# A nanobody against an anti-sigma factor antagonist

The site on this anti-sigma factor antagonist from *Anaerosporomusa subterranea* posed a mixed chemical problem. Its helices and connecting loops placed oily side chains beside arginines and polar amides. A binder had to cover the nonpolar surface without stranding polar groups away from water.

Target sequence: MNGNLRVEGEQVVLTVGGDFQGRNAADVRDALIECLQNGHHSIVVDLTDVSAINATGLGVLISIQQRLESLDGKLSLQGVNNSLKQVFERTRLCQTFGI

Starting nanobody (VHH): QVQLVESGGGLVQAGGSLRLSCAASGFTSGINIMHWYRQAPGKEREWVAAIDIAIGFTHYADSVKGRFTISRDNAKNTVYLQMNSLKPEDTAVYYCNVTNLDDDGELYDYWGQGTQVTVSS

Folding the sequences together gives this model.
């Protein structure tokens, strides 16, 4: 539902539409799982249009990264604004997500 | 309510080793990240180490890289700090910290009482 999926070289880019919480977080999780099932193990999540993330949203990113790590893949983030970056800095996840 | 109990501090000679533990309880929701900090007399509290809960990357302050090792027992909600090749400069109160992100998107810090580490020459 939410997300604009495109292929950029060897990566798949998923654009998140709206704040990364609640139902939108669940929809993003389902889209990422579908990417994994289709054999995409190098995934970028674009957060350019996202101004807020909560525990549910962060939990989605963490769980997908854990799955990708077991598949020798990687989830990366782009478009992270200053307020969102504070969340990743305080949780020490910047390196994990390449930001 | 989050509760953090540090243990394992003490007096040790330079070049020696200590292992700190931090047991956490009272987590009810959200994402909880455990860290080690320390505060030497007359200095600001500084971050020491963390372990990435996603894929297990360990992160260290430059001053301790190669000497300290952080690990976690997820079943016990316990984080350890193995401190080797200790120097007098490592003398500090060591604090366990939890950074929590909740369902409203708010960040909180919780602190333990600290455990003293004293490294004598």
């Amino acid at each position: 539902m939410n997300g604009n999926l495109r292929v950029e070289g060897e990566q798949v880019v998923l654009t998140v539409g709206g704040d990364f919480q609640g139902r939108n977080a669940a929809d993003v999780r389902d889209a990422l799982i579908e990417c994994l099932q289709n054999g995409h193990h190098s995934i970028v999540v674009d957060l350019t249009d996202v101004s807020a993330i909560n525990a549910t949203g962060l939990g989605v990113l963490i769980s997908i990264q854990q799955r990708l790590e077991s598949l020798d893949g990687k989830l990366s983030l782009q478009g992270v604004n200053n307020s969102l970056k504070q969340v990743f800095e305080r949780t020490r996840l910047c390196q994990t997500f390449g930001i | 309510q989050v509760q953090l109990v540090e243990s394992g501090g003490g007096l040790v000679q330079a070049g020696g080793s200590l292992r700190l533990s931090c047991a956490a309880s009272g987590f009810t929701s959200g994402i909880n990240i455990m860290h080690w900090y320390r505060q030497a007399p007359g200095k600001e509290r500084e971050w020491v180490a963390a372990i990435d809960i996603a894929i297990g990357f360990t992160h260290y302050a430059d001053s301790v890289k190669g000497r300290f090792t952080i690990s976690r027992d997820n079943a016990k909600n316990t984080v350890y700090l193995q401190m080797n090749s200790l120097k007098p400069e490592d003398t500090a109160v060591y604090y366990c910290n939890v950074t929590n992100l909740d369902d409203d998107g708010e960040l909180y810090d919780y602190w333990g009482q600290g455990t003293q580490v004293t490294v004598s020459s």

Nothing was measured in the lab: every structure and outcome here was a computed prediction. Residues are numbered sequentially along each chain, without an antibody numbering scheme. Each round applied one or two swaps to the running best and was judged against it.

## The binding loops and the edges of the site

Round 1 made the swap Y108K in CDR3, where the binder's Tyr108 only grazed target Arg90. The prediction was essentially unchanged, and the swap was not kept. Lys108 was just as peripheral, which suggested that this position contributed little to the interface.

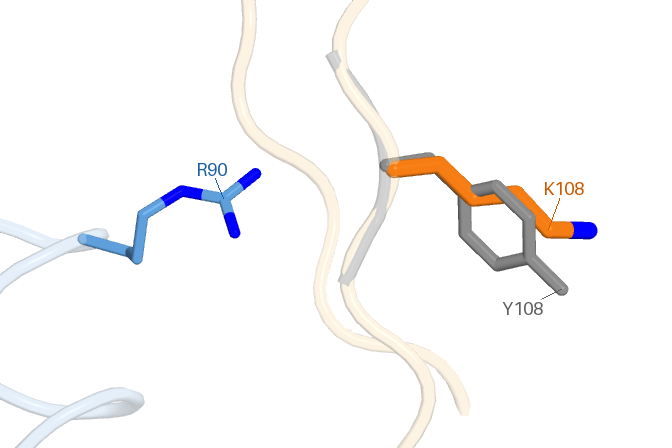
Y108K beside target Arg90, with the old side chain in gray, the new one in orange and the target in blue. Throughout, dashed lines are the polar contacts of just the one model drawn; a bond that most other predictions lack is treated as absent in the text.

Round 2 paired H35D in CDR1 with L101T in CDR3. The binder's His35 had rested against target Arg92, and Leu101 against target Asn54, Ala55, Leu58 and Val87. The result was a large predicted loss, with no reliable binding pose, and both swaps were dropped. A short, polar threonine probably covered that mostly oily patch poorly, though the aspartate could also have contributed.

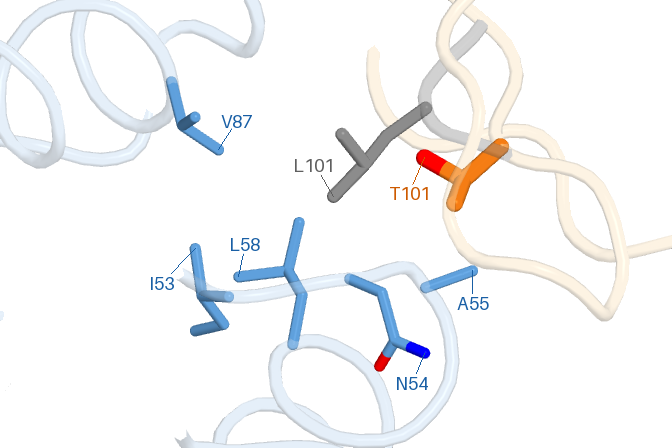
L101T laid onto the earlier pose, among target Ile53, Asn54, Ala55, Leu58 and Val87.

Round 3 combined F57R in CDR2 with D103Y in CDR3. Phe57 had lain against target Gln95 and Thr96, while Asp103 made a backbone hydrogen bond to target Asn54. The pair brought a predicted gain and became the running best.

Arg57 formed a salt bridge with target Glu69, and Tyr103 kept the backbone bond while adding packing against target Ala55 and Thr56. Elsewhere, the binder's His35 gained a hydrogen bond to the backbone of target Arg90, and its Ile55 met target Gln66. Either the charge pairing or the ring's extra coverage could have helped.

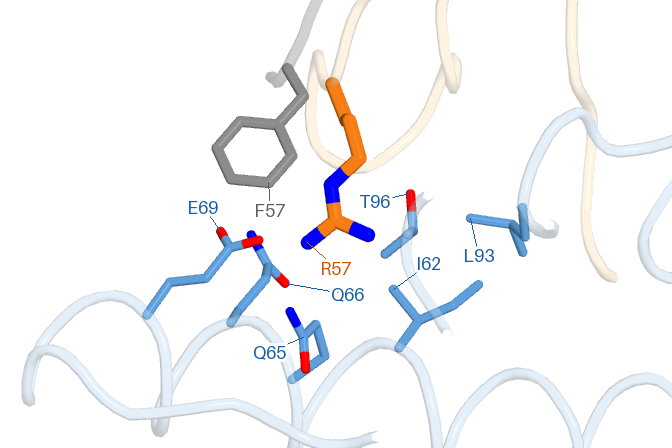
F57R with the old binder laid onto the new pose, near target Gln65, Glu69, Leu93 and Thr96.

Round 4 tried G30Y in CDR1 with L101R. Gly30 had scarcely reached target Ala55, whereas Leu101 sat against target Asn54, Ala55 and Leu58. A large predicted loss followed, and the pair was discarded. No dependable pose emerged. Burying a charge on the nonpolar patch was a plausible cause, but so was crowding from the new tyrosine.

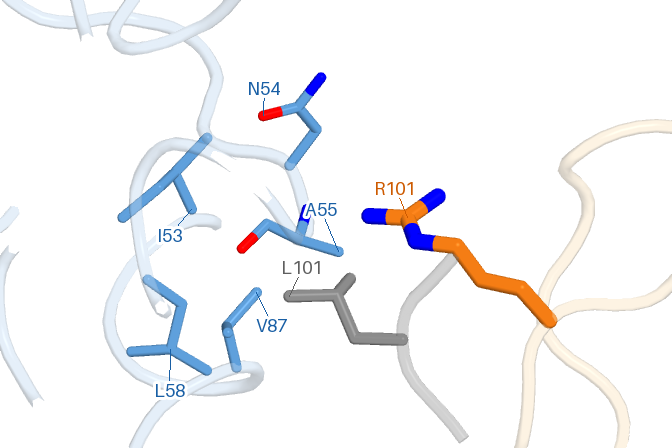
L101R laid onto the earlier pose, facing target Asn54, Ala55, Leu58 and Val87.

## The helical face around target Leu58 and Ile62

Round 5 introduced D52F in CDR2 and G105A in CDR3. Asp52 had by then only brushed target Ile62, and Gly105 had little contact with target Ile53 and Asn54. Together the swaps gave a predicted gain, and both entered the running best.

Phe52 packed against target Ile62, Thr91 and Leu93, and Ala105 against target Asn54. The binder's Arg57 gained a hydrogen bond to target Thr96, while its Ile55 left Gln66. Replacing a carboxylate with a ring on a largely hydrophobic surface made chemical sense, although the alanine's share could not be separated out.

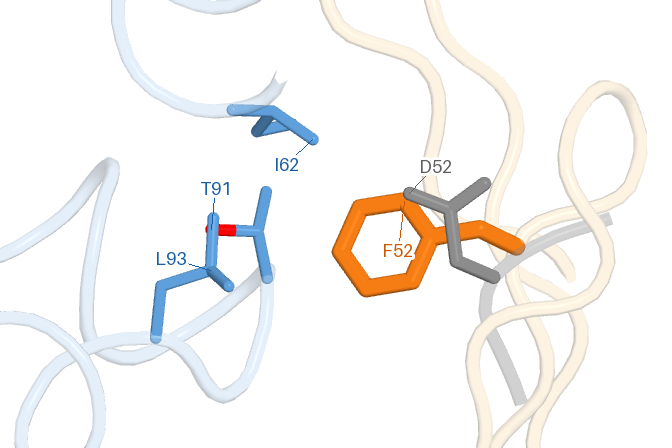
D52F beside target Ile62, Thr91 and Leu93.

Round 6 tested L101V alone, shortening the side chain that touched target Asn54, Ala55 and Leu58. This was a predicted loss, so leucine stayed. Val101 still reached Asn54 and Leu58 but no longer packed against Ala55. Because valine is also nonpolar, the position seemed to require leucine's reach and shape as well as its oiliness.

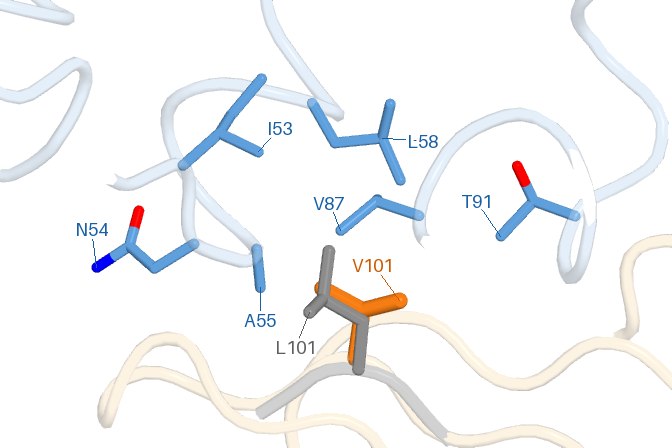
L101V among target Asn54, Ala55, Leu58, Val87 and Thr91.

Round 7 made two CDR3 swaps, T99E and Y103V. Thr99 had leaned on target Arg90, and Tyr103 had covered target Ala55 while bonding to Asn54 through the backbone. The predicted loss was large, and neither swap was retained. The complex could not be modelled with confidence. Glutamate might have paired with the arginine, but it may have fitted badly in threonine's space, or the missing ring may have mattered more.

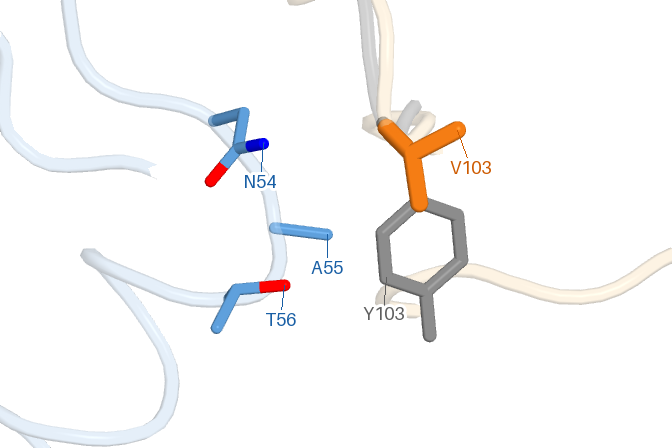
Y103V beside target Asn54, Ala55 and Thr56.

Round 8 joined I31L in CDR1 with Y103T. Ile31 had touched target Ala55 and Leu58, and Tyr103 again held its contacts with Asn54 and Ala55. The running best stood, as the pair produced a predicted loss. Leu31 kept the same partners, while Thr103 preserved the backbone bond but gave up the packing on Ala55. That pointed toward the ring, without excluding a cost from the reshaped side chain at position 31.

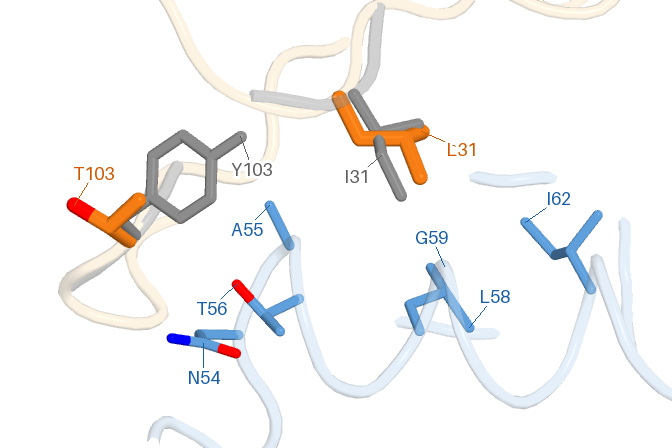
I31L and Y103T near target Asn54, Ala55, Thr56, Leu58 and Ile62.

Round 9 coupled H59K in CDR2 with L101N. The binder's His59 had lain against target Arg92, and Leu101 against target Asn54, Ala55 and Leu58. Both swaps were set aside after a large predicted loss that left the pose uncertain. Asparagine is close to leucine in size, but its amide would likely have been poorly satisfied on this patch. Lysine could also have repelled Arg92.

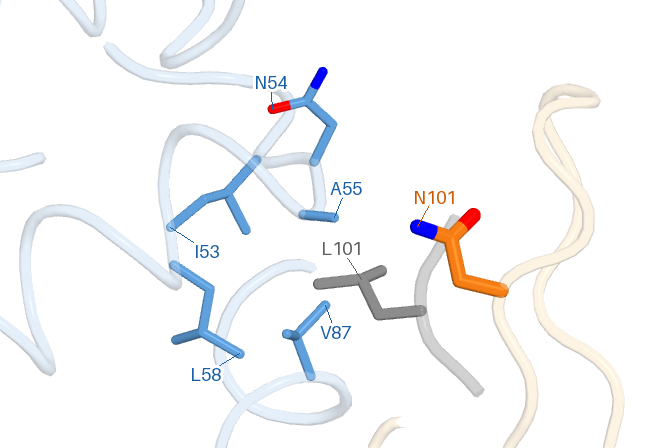
L101N laid onto the earlier pose, near target Asn54, Ala55, Leu58 and Val87.

## Target Arg90, Thr91 and Arg92

Round 10 brought A105P and D109A into CDR3. Ala105 had touched target Asn54, and Asp109 had formed a salt bridge with target Arg90. The outcome was a large predicted loss, and the swaps went no further. No trustworthy pose remained to inspect. Alanine could not supply the countercharge, and proline may have forced the loop into a different shape.

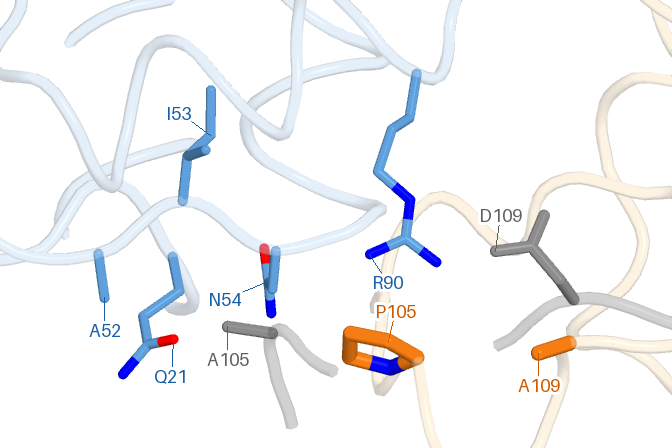
A105P and D109A laid onto the earlier pose, with target Gln21, Ala52, Ile53, Asn54 and Arg90.

Round 11 applied H35D together with D109W. His35 had bonded to the backbone of target Arg90 and rested on Arg92, while Asp109 paired with Arg90's charge. This combination was rejected with a large predicted loss.

Asp35 made a salt bridge with Arg92, and Trp109 packed against Arg90. The binder's Asn97 and Thr99 gained hydrogen bonds to Arg90 and its Leu107 met target Gln86, but Arg57 lost its bridge to target Glu69. The new contacts apparently failed to repay what was removed. Both designs with Asp35 and both without Asp109 had fared badly, though neither change was tested alone.

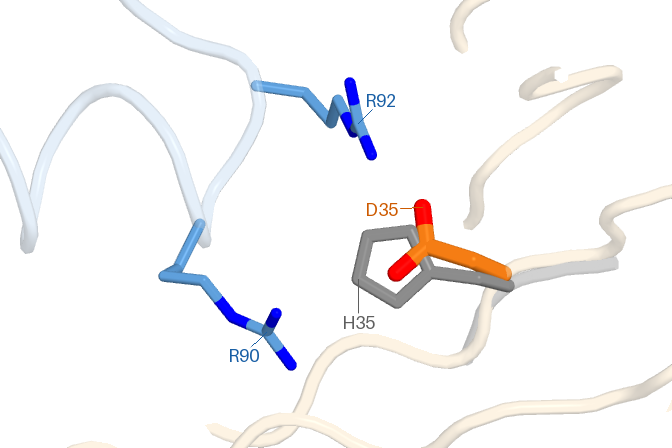
H35D beside target Arg90 and Arg92.

Round 12 made the single CDR1 swap I33V, trimming a side chain that touched target Thr91. It yielded a predicted gain, and Val33 joined the running best. Valine still packed against Thr91, while the binder's His35 lost its packing on Arg92 and Arg57 lost its bridge to Glu69. These contacts did not explain the gain, although a smaller residue may have eased a tight fit. The Glu69 bridge evidently was dispensable.

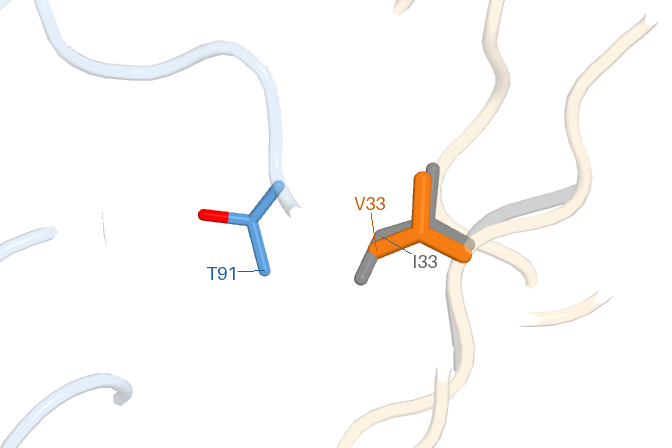
I33V against target Thr91.

## CDR2 and CDR3 across the site

Round 13 combined A50S in CDR2 with D102I in CDR3. Ala50 had been at the fringe of target Arg92, and Asp102 shared a backbone-to-backbone hydrogen bond with target Ala55. A large predicted loss ruled the pair out. Ser50 remained marginal and Ile102 kept the bond, so the contacts offered no explanation. Aspartate may have supported the loop's shape in a way that a branched, oily residue could not.

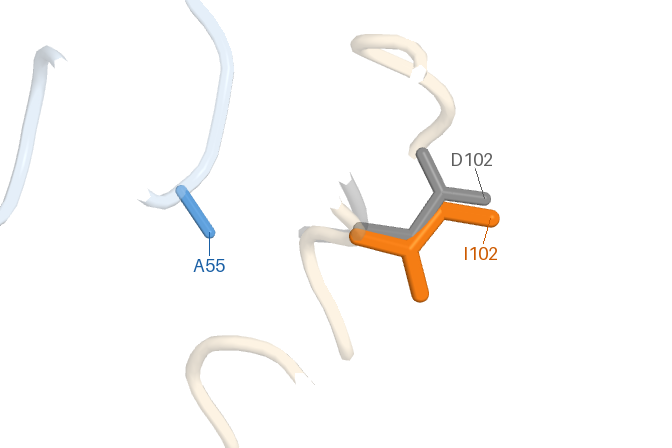
D102I beside target Ala55.

Round 14 tested L107F in CDR3, where leucine had spanned target Gln86, Val87 and Arg90. The swap came out as a predicted loss and was not adopted.

Phe107 reached target Thr91 and kept Val87 and Arg90, but left Gln86. The binder's Thr99 lost its packing on Arg90, Leu101 its contact with Val87, and Arg57 its hydrogen bond to Gln65. The larger ring probably displaced its neighbours, and the return of the His35 packing and the Glu69 bridge did not compensate.

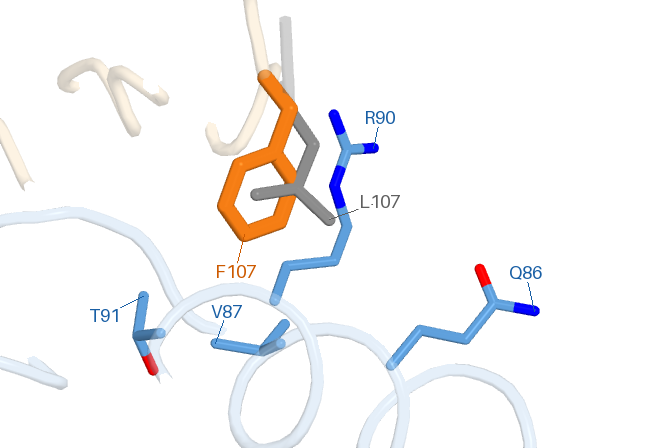
L107F among target Gln86, Val87, Arg90 and Thr91.

Round 15 paired F52L with A105G. Phe52 had covered target Ile62, Thr91 and Leu93, and Ala105 had touched Asn54. With a predicted loss, the pair left the running best in place.

Leu52 reached only Ile62, and Gly105 made little contact. The binder's Ile31 picked up Ile62, and His35 and Ala50 packed on Arg92, but Arg57 lost its bond to Thr96 and Leu101 its contact with Val87. Reduced coverage was a likely cause, though both positions from round 5 had again changed together.

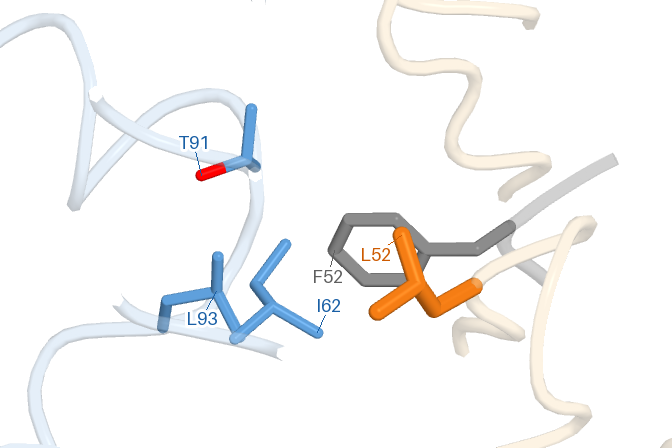
F52L beside target Ile62, Thr91 and Leu93.

Round 16 made the swaps L101Y and L107G. Leu101 had touched target Asn54, Ala55, Leu58 and Val87, and Leu107 had covered Gln86, Val87 and Arg90. The predicted loss was large, no credible pose was found, and both leucines were retained. Tyrosine may have been too bulky, while glycine removed the other side chain entirely and probably loosened the loop.

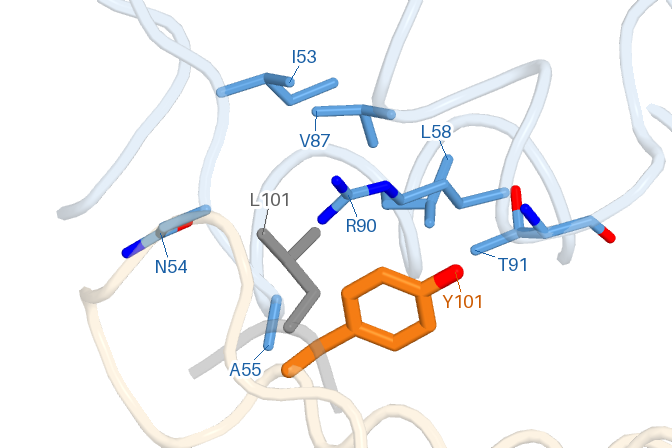
L101Y laid onto the earlier pose, among target Asn54, Ala55, Leu58, Val87, Arg90 and Thr91.

## The whole interface

The best design was the one from round 12, carrying I33V, D52F, F57R, D103Y and G105A. It showed a large predicted gain over the start, and its interface was modelled with confidence.

Final nanobody: QVQLVESGGGLVQAGGSLRLSCAASGFTSGINVMHWYRQAPGKEREWVAAIFIAIGRTHYADSVKGRFTISRDNAKNTVYLQMNSLKPEDTAVYYCNVTNLDYDAELYDYWGQGTQVTVSS

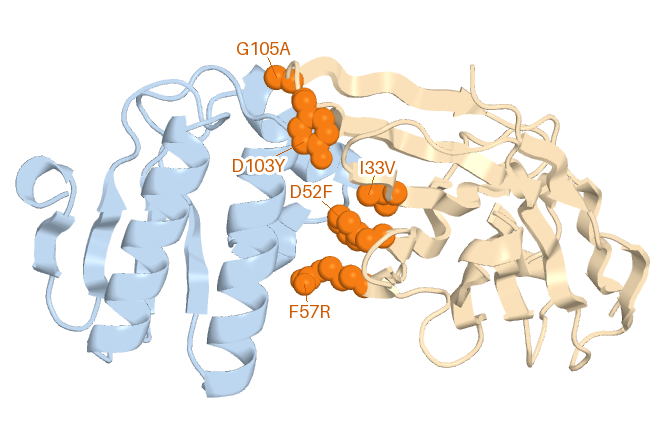
The final complex, with the target in pale blue, the binder in pale orange and the side chains that differ from the start as orange spheres.

The predictions favored closely fitted nonpolar side chains across the helical face. Binder position 101 preferred leucine against target Ala55, Leu58 and Val87: valine lost ground alone, and polar, charged or aromatic replacements all appeared in pairs with large predicted losses. Single swaps also favored Leu107 over phenylalanine near target Val87, and Val33 over isoleucine at target Thr91. Paired swaps supported, less directly, Phe52 over target Ile62, Thr91 and Leu93, Tyr103 over Ala55, and Ala105 at Asn54.

Around that core, the favored design had Asp109 countering target Arg90, His35 bonding to that arginine's backbone, and Arg57 bonding to target Gln65 and Thr96. Asp102 and Tyr103 held target Ala55 and Asn54 through backbone bonds, and framework Tyr37 and Trp47 met target Arg92. The predictions argued against changing either CDR3 leucine, and more tentatively against replacing Asp102 or Asp109 with nonpolar residues or putting an acid at position 35 or 99 merely because an arginine lay nearby.